Designing a minibinder for a pyridoxamine 5'-phosphate oxidase domain

This site posed a mixed chemical problem: how could one small protein meet a cluster of lysines and arginines in one place, and hydrophobic side chains rimmed with charges in another? The target was a pyridoxamine 5'-phosphate oxidase N-terminal domain-containing protein from Pseudomonadota. Nothing here was measured; the structures were computed, and so was every verdict on binding.

The target sequence: MQSQTTYQESEMDEKLIAAIRAIHEPDEWVHFSSIGPDGGPHVTPLMMGIHEKGLLFSFTGKQKKRNLERDPRACVSICKPVIMSHVIVWGKVDIRHDVEAQEMWNGMIMEAFGEERLNQIQRELSLEQTSLGVLKPDRYRIYDID

The 63-residue starting binder: MSEDERRAKEVVEALAAYDILSGEADEKSEEEFGELLDEYYEIILKALRDGEDPELLIIIFMN

Predicted structure:
């Protein structure tokens, strides 16, 4: 079984996207880490989207968002239970509120839950109640994924 | 209190517990946290009154 670590300084590439899609389903949570108020790690699970511009996250204006506004560095662990295959992505999160970000957010929700659920949520939530985070990879590691 | 109001309160209490235990409320004042919980309540209650399943709202609020 071949172990592989790869570092890149640019946006999403085909290798990273393919590796994530091999182990991640849209309805599965990933572990997201940000830098807390005392410089220590803050980690929670959350949903994740995959986009050519970066990894997509939805924030509701809580501690994760405050952390990222203070220091945009983040790390994501994407894994499956009971197997060793995983992807780890380090990068910086750009928190966005523009029209393009809304379209990307809608796409993430559409992919995970479908059009009917997206339409319901759009009636019930506004952009001001949620924010899109776009993690742009600085480097990543892929383990045990062909 | 109606059934929808009771259910919305129960959901919001669970969300509040999650935010506290996960550290998502760490830098909020009591007033700021209360305002957030009131906002959760109104959104969840409206969804219940409209006959919608609040599950996706809860997932998004946990993010």
């Amino acid at each position: 079984m071949q172990s592989q670590t790869t570092y890149q300084e640019s946006e999403m590439d085909e290798k990273l996207i393919a590796a994530i899609r091999a182990i991640h389903e849209p309805d599965e949570w990933v572990h997201f880490s940000s830098i807390g108020p005392d410089g220590g790690p803050h980690v929670t699970p959350l949903m994740m989207g995959i986009h050519e511009k970066g990894l997509l996250f939805s924030f509701t204006g809580k501690q994760k968002k405050r952390n990222l506004e203070r220091d945009p560095r983040a790390c994501v662990s994407i894994c499956k239970p009971v197997i060793m295959s995983h992807v780890i992505v380090w990068g910086k999160v750009d928190i966005r509120h523009d029209v393009e970000a809304q379209e990307m957010w809608n796409g993430m929700i559409m992919e995970a839950f479908g059009e009917e659920r997206l339409n319901q949520i759009q009636r019930e939530l506004s952009l001001e109640q949620t924010s899109l985070g776009v993690l742009k990879p600085d480097r990543y590691r892929i383990y045990d994924i062909d | 209190m109606s059934e929808d109001e009771r259910r919305a309160k129960e959901v919001v209490e669970a969300l509040a517990a999650y935010d506290i235990l996960s550290g998502e409320a760490d830098e909020k004042s009591e007033e700021e946290f209360g305002e957030l919980l009131d906002e959760y309540y109104e959104i969840i209650l409206k969804a219940l009154r409209d006959g919608e399943d609040p599950e996706l709202l809860i997932i998004i609020f946990m993010n």

Each step mutated the parent sequence, meaning the best design up to that point.

1. E27D and A47V came together. Binder Glu27, in a loop, touched target Pro37 and Gln63 and paired with Arg70, while binder Ala47, in helix 2, grazed target Glu124. The result was a predicted gain, and both mutations were kept. Asp27 lay against target Lys62, Gln63 and Arg66, now forming its salt bridge with Arg66, and Val47 rested on target Glu124. Either the new pairing or the added packing may have helped.

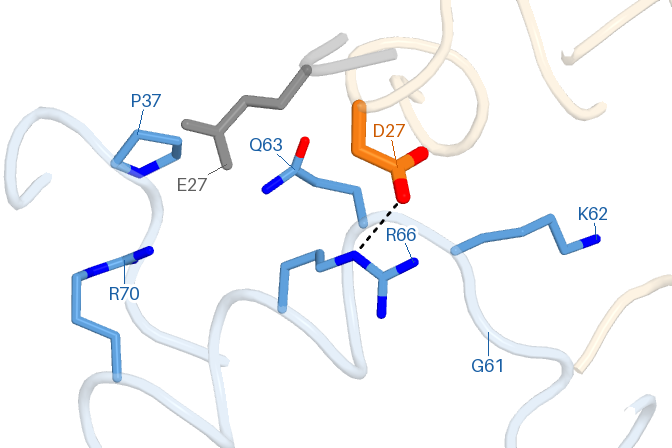
E27D among target Pro37, Lys62, Gln63, Arg66 and Arg70, with the old side chain gray, the new one orange and target residues blue. In every panel, a dashed line is a polar contact in that particular model; a bond that most other predictions lack is treated as absent in the text.

2. G23A added a methyl group to a loop glycine that skimmed target His42 and Gln63, and D27E lengthened the aspartate paired with target Arg66. This was predicted to be severely damaging. No reliable complex emerged, so there were no contacts to explain it. Perhaps the loop needed a backbone shape that glycine adopts more easily.

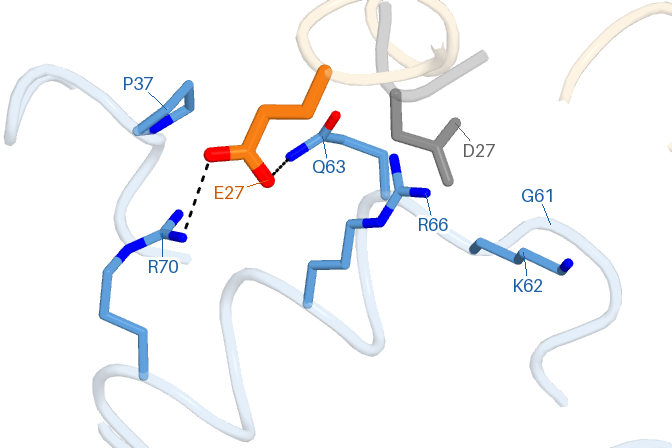
D27E beside target Lys62, Gln63, Arg66 and Arg70.

3. G23A, again near target His42 and Gln63, was joined by Y40F, which removed the hydroxyl from a helix 2 tyrosine hydrogen-bonded to target Lys62. A large predicted loss followed, and the binder could not be placed with confidence. Suspicion fell on the recurring Ala23, although it was never tested alone.

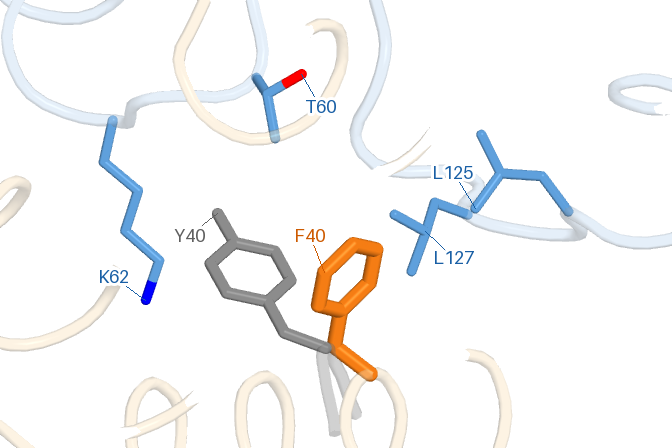
Y40F with target Thr60, Lys62, Leu125 and Leu127.

4. E52D shortened a loop glutamate that bonded to target Gln120 and Arg123. With it, L56I reshaped a helix 3 leucine lying against target Met47, Phe113, Arg117 and Ile121. The pair was predicted to be advantageous and entered the parent sequence. Asp52 kept the salt bridge to target Arg123 but lost the Gln120 hydrogen bond. Ile56 exchanged target Met47 for Gln120, and binder Ile59 reached target Phe113. Helix 3 may have seated better, though neither mutation could be credited separately.

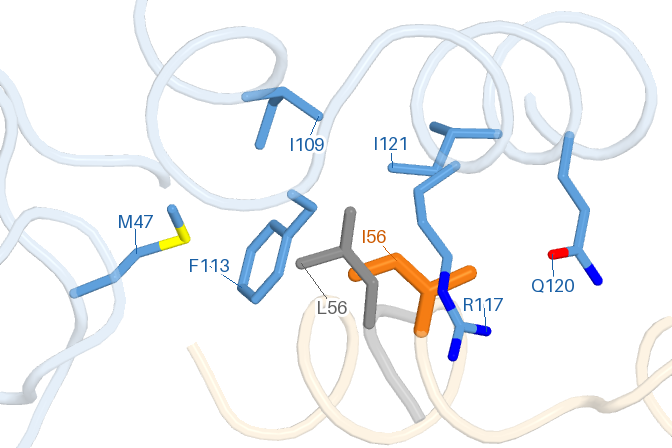
L56I among target Met47, Phe113, Arg117, Gln120 and Ile121.

5. E42R reversed a charge on helix 2, where binder Glu42 had no lasting contact with the target. It was predicted to be tolerated, with essentially no change, and was not kept. Arg42 found no stable partner either, which probably explained the indifference.

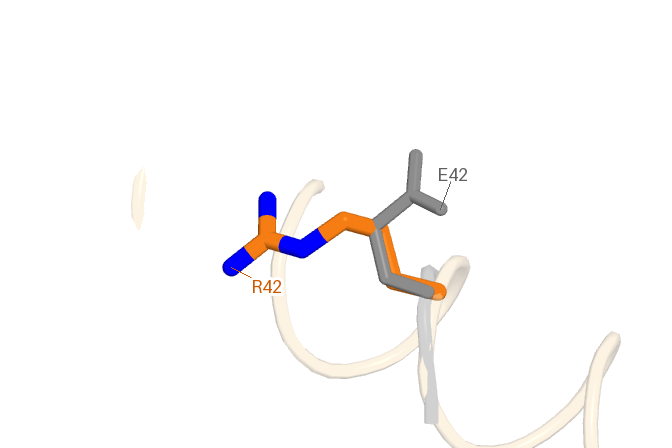
E42R, with no target residue near enough to draw.

6. D27L replaced the aspartate lying against target Lys62, Gln63 and Arg66. N63F replaced the binder's terminal asparagine, which touched target Leu46 and hydrogen-bonded to the Met47 backbone. The predicted loss was large. The binder shifted, leaving Leu27 on target Pro37 and Phe63 only brushing target Thr44, Pro45 and Leu46, while binder Asp19 lost its salt bridge to target Lys62. Hydrophobic groups probably could not stand in for the polar ones at one or both positions.

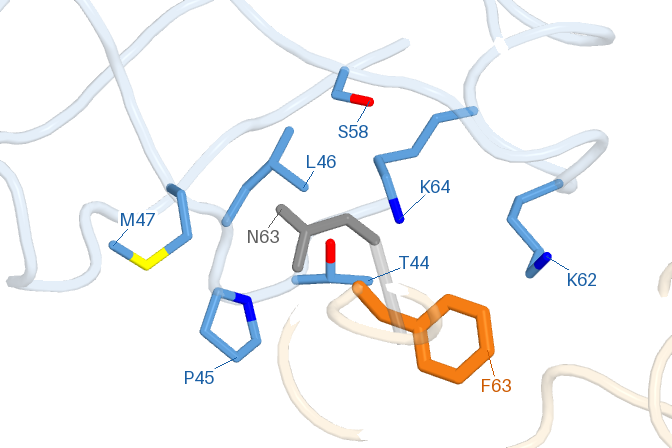
N63F near target Thr44, Pro45, Leu46 and Met47.

7. N63Q alone lengthened that terminal residue, which besides contacting target Leu46 and Met47 used its backbone to bond to target Lys64. This brought a predicted gain and was carried forward. Binder Gln63 gave up the Lys64 bond but kept the one to the target Met47 backbone, and nestled against target Leu46, Met47 and Ser58. The extra methylene apparently improved packing while preserving an amide for hydrogen bonding.

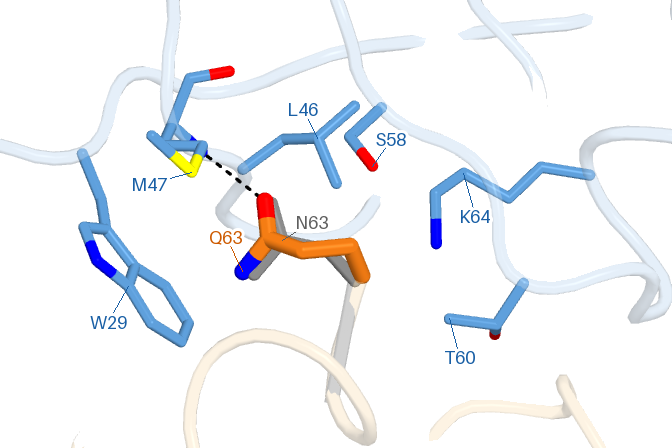
N63Q with target Leu46, Met47, Ser58 and Lys64.

8. I60A trimmed a helix 3 isoleucine that sat against target Trp105, Ile121 and Leu125. The mutation was predicted to be damaging. Ala60 scarcely reached target Thr60 and Leu125, and binder Ile43 also lost touch with Leu125. A methyl group was most likely too small to cover this hydrophobic patch.

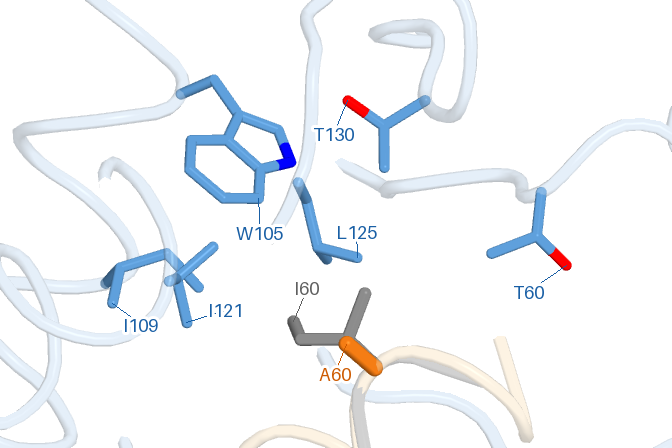
I60A among target Thr60, Trp105, Ile121 and Leu125.

9. M62L put a branched side chain where binder Met62 leaned on target Trp29. Predicted binding stayed about level, so the mutation was tolerated but not adopted. Leu62 met the same tryptophan, suggesting that either hydrophobic residue could cover the ring.

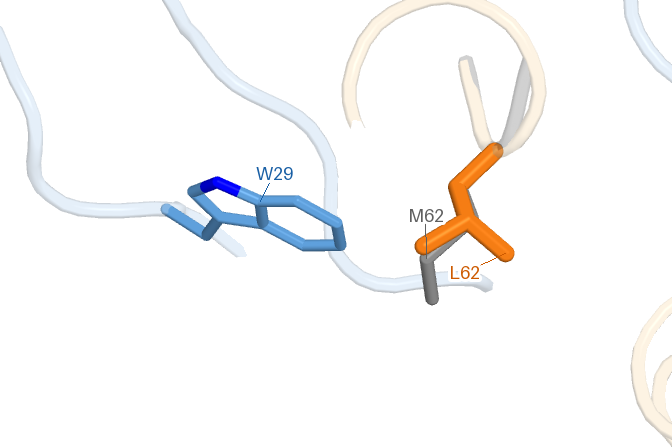
M62L next to target Trp29.

10. E24A removed a loop carboxylate that lay by target His42 and Lys62 and formed a salt bridge with Lys64. I56G removed the side chain facing target Phe113, Arg117, Gln120 and Ile121. Together they produced a large predicted loss. Ala24 retained its backbone bond to target Gln63 but lost Lys64, and Gly56 made only glancing contact. Lost charge pairing, lost packing and glycine's tendency to weaken helices could each have contributed.

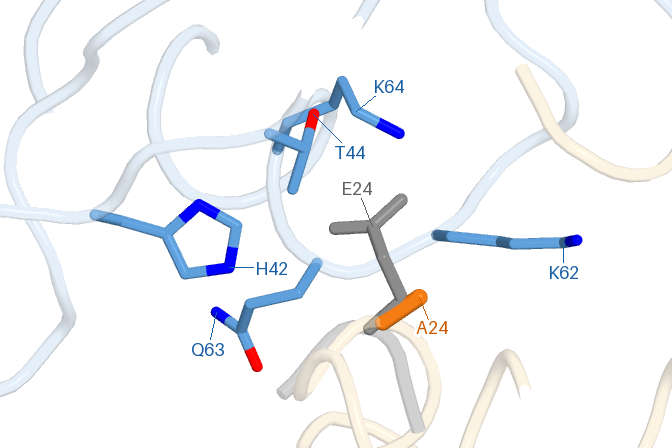
E24A beside target His42, Lys62, Gln63 and Lys64.

11. S22L changed a helix 1 serine whose backbone bonded to target His42, and D27W changed the partner of target Arg66. The combination was predicted to be highly damaging. Leu22 hardly met His42, Trp27 lay on target Pro37, His42 and Gln63, and binder Asp19 parted from target Lys62. The added bulk may have pulled this region away from its charged partners.

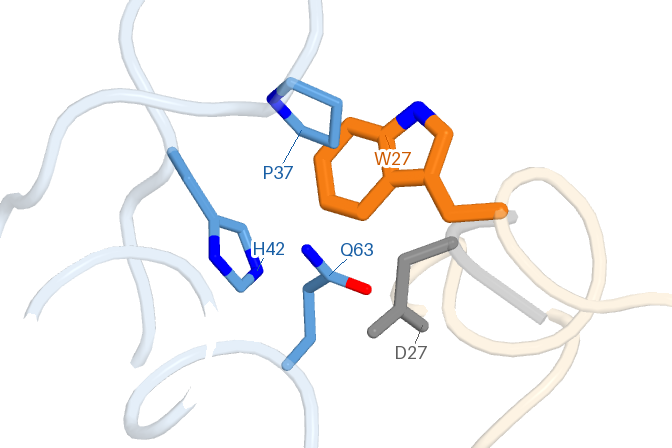
D27W near target Pro37, His42 and Gln63, with the old binder laid onto the new pose.

12. D27E extended the acid paired with target Arg66, while Y40W enlarged the aromatic residue bonded to target Lys62. The outcome was a large predicted loss, with no trustworthy binding geometry to interpret. Glu27 had been compatible with a modelled complex in the starting binder, so it may not have been the whole cause.

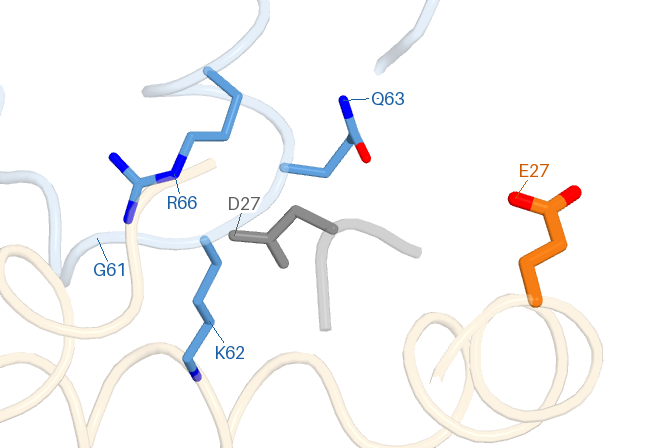
D27E near target Lys62, Gln63 and Arg66, with the variant laid onto the earlier design's pose.

13. D27K reversed the charge facing target Arg66, and I60M offered a flexible chain where isoleucine had met target Trp105, Ile121 and Leu125. These were predicted to be very damaging, and the binder's placement became uncertain. Repulsion between Lys27 and the basic target surface was plausible, but the methionine's share remained unknown.

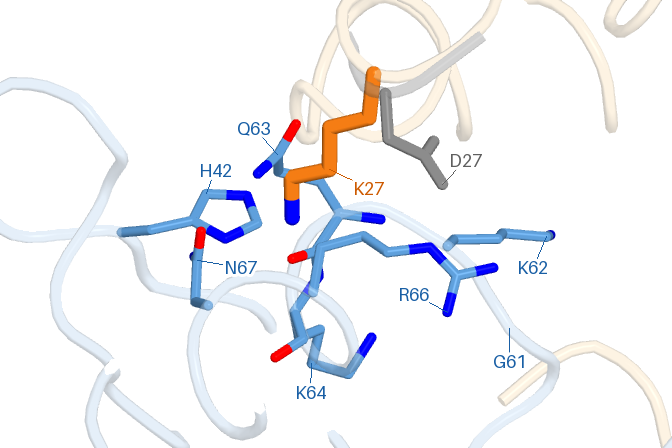
D27K near target Lys62, Lys64 and Arg66, with the variant superimposed on the earlier design's pose.

14. E24L replaced the glutamate paired with target Lys64, and D53A replaced a loop aspartate whose backbone bonded to target Gln120. There was a heavy predicted loss, and no dependable complex. As in step 10, removing the Glu24 carboxylate was a reasonable suspect, though an accompanying mutation again clouded the case.

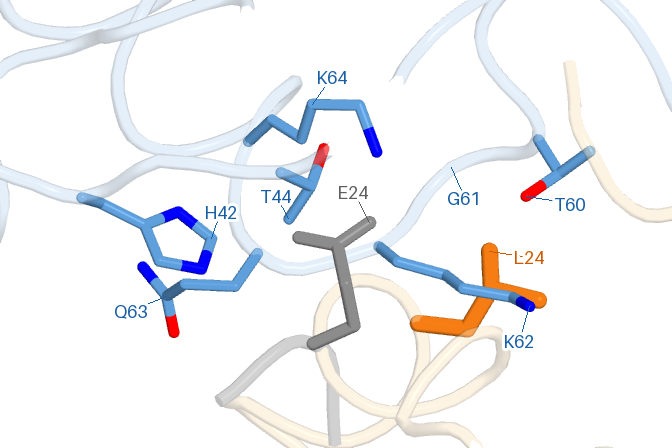
E24L near target His42, Lys62, Gln63 and Lys64, with the variant placed on the earlier design's pose.

15. D26R alone changed a loop aspartate that rested against target Gln63. It was predicted to be strongly damaging. Arg26 only skirted target Pro37 and Gln63, and binder Asp27 lost contact with target Lys62. Those modest changes hardly explained so large an effect; more likely, a positive charge weakened the loop's overall attraction to a basic surface.

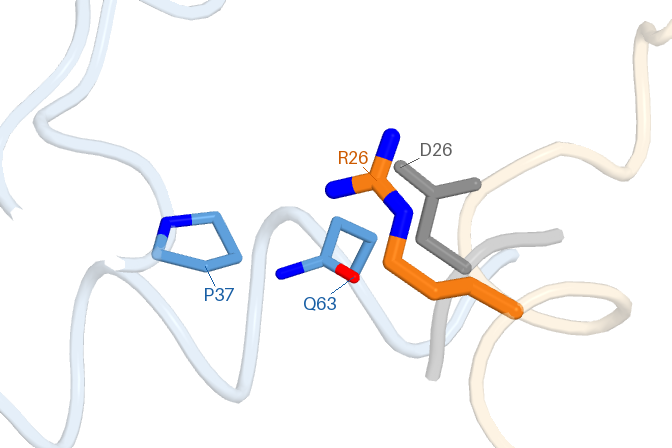
D26R with target Pro37 and Gln63.

16. Y40W, now by itself, replaced the tyrosine hydrogen-bonded to target Lys62. A predicted loss resulted. Trp40 touched that lysine without the hydrogen bond, while binder Asp26 and Asp27 lost their packing against target Gln63 and Lys62, respectively. The larger ring seemed a poor substitute for a well-placed hydroxyl.

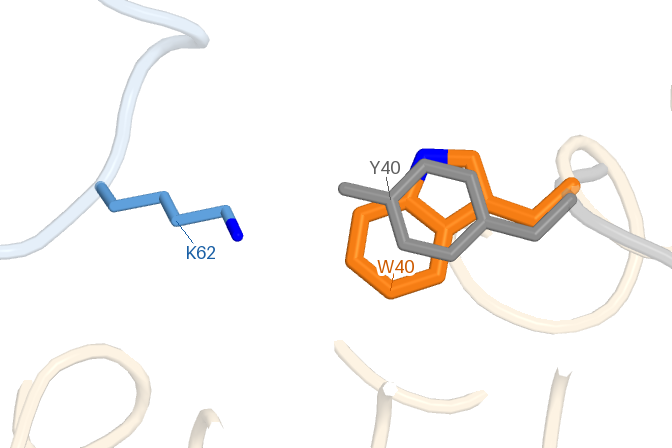
Y40W beside target Lys62.

The best design was the parent sequence established in step 7, carrying E27D, A47V, E52D, L56I and N63Q. It showed a large predicted gain over the start, and its interface was modelled with confidence.

Its sequence: MSEDERRAKEVVEALAAYDILSGEADDKSEEEFGELLDEYYEIILKVLRDGDDPEILIIIFMQ

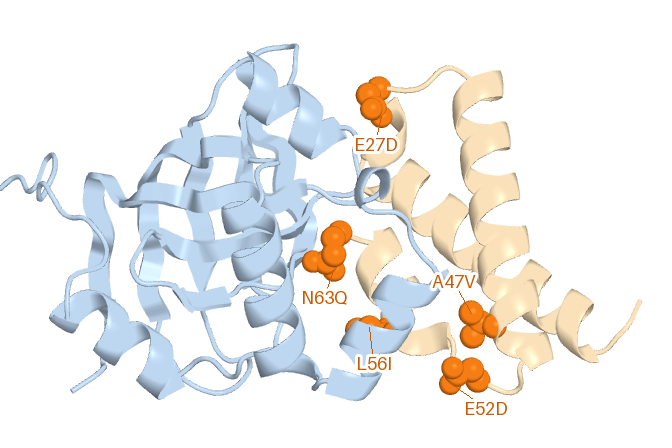
The whole final complex, with the target pale blue, the binder pale orange and side chains that differ from the start as orange spheres.

So what did this target want? Opposite its Lys62, Lys64 and Arg66, the predictions favored an acidic stretch of binder: Asp19, Glu24, Asp26 and Asp27, with glycine at position 23 and Tyr40 supplying a hydrogen bond. They disfavored arginine at 26 and tryptophan at 40. Variants that stripped the acid from 24 or 27 also fared badly, although each carried another mutation.

Against target Trp29, Trp105, Phe113, Ile121 and Leu125, the predictions favored substantial hydrophobic side chains on binder helix 3: isoleucine at 56 and 60, supported by Leu57 and Ile59, and either methionine or leucine at 62. At the edges, the preferred binder set Val47 against target Glu124, Asp52 against target Arg123, and a terminal glutamine against the target Met47 backbone. The main things to avoid, by these predictions, were positive or bulky hydrophobic residues in the acidic loop and small residues on the hydrophobic face.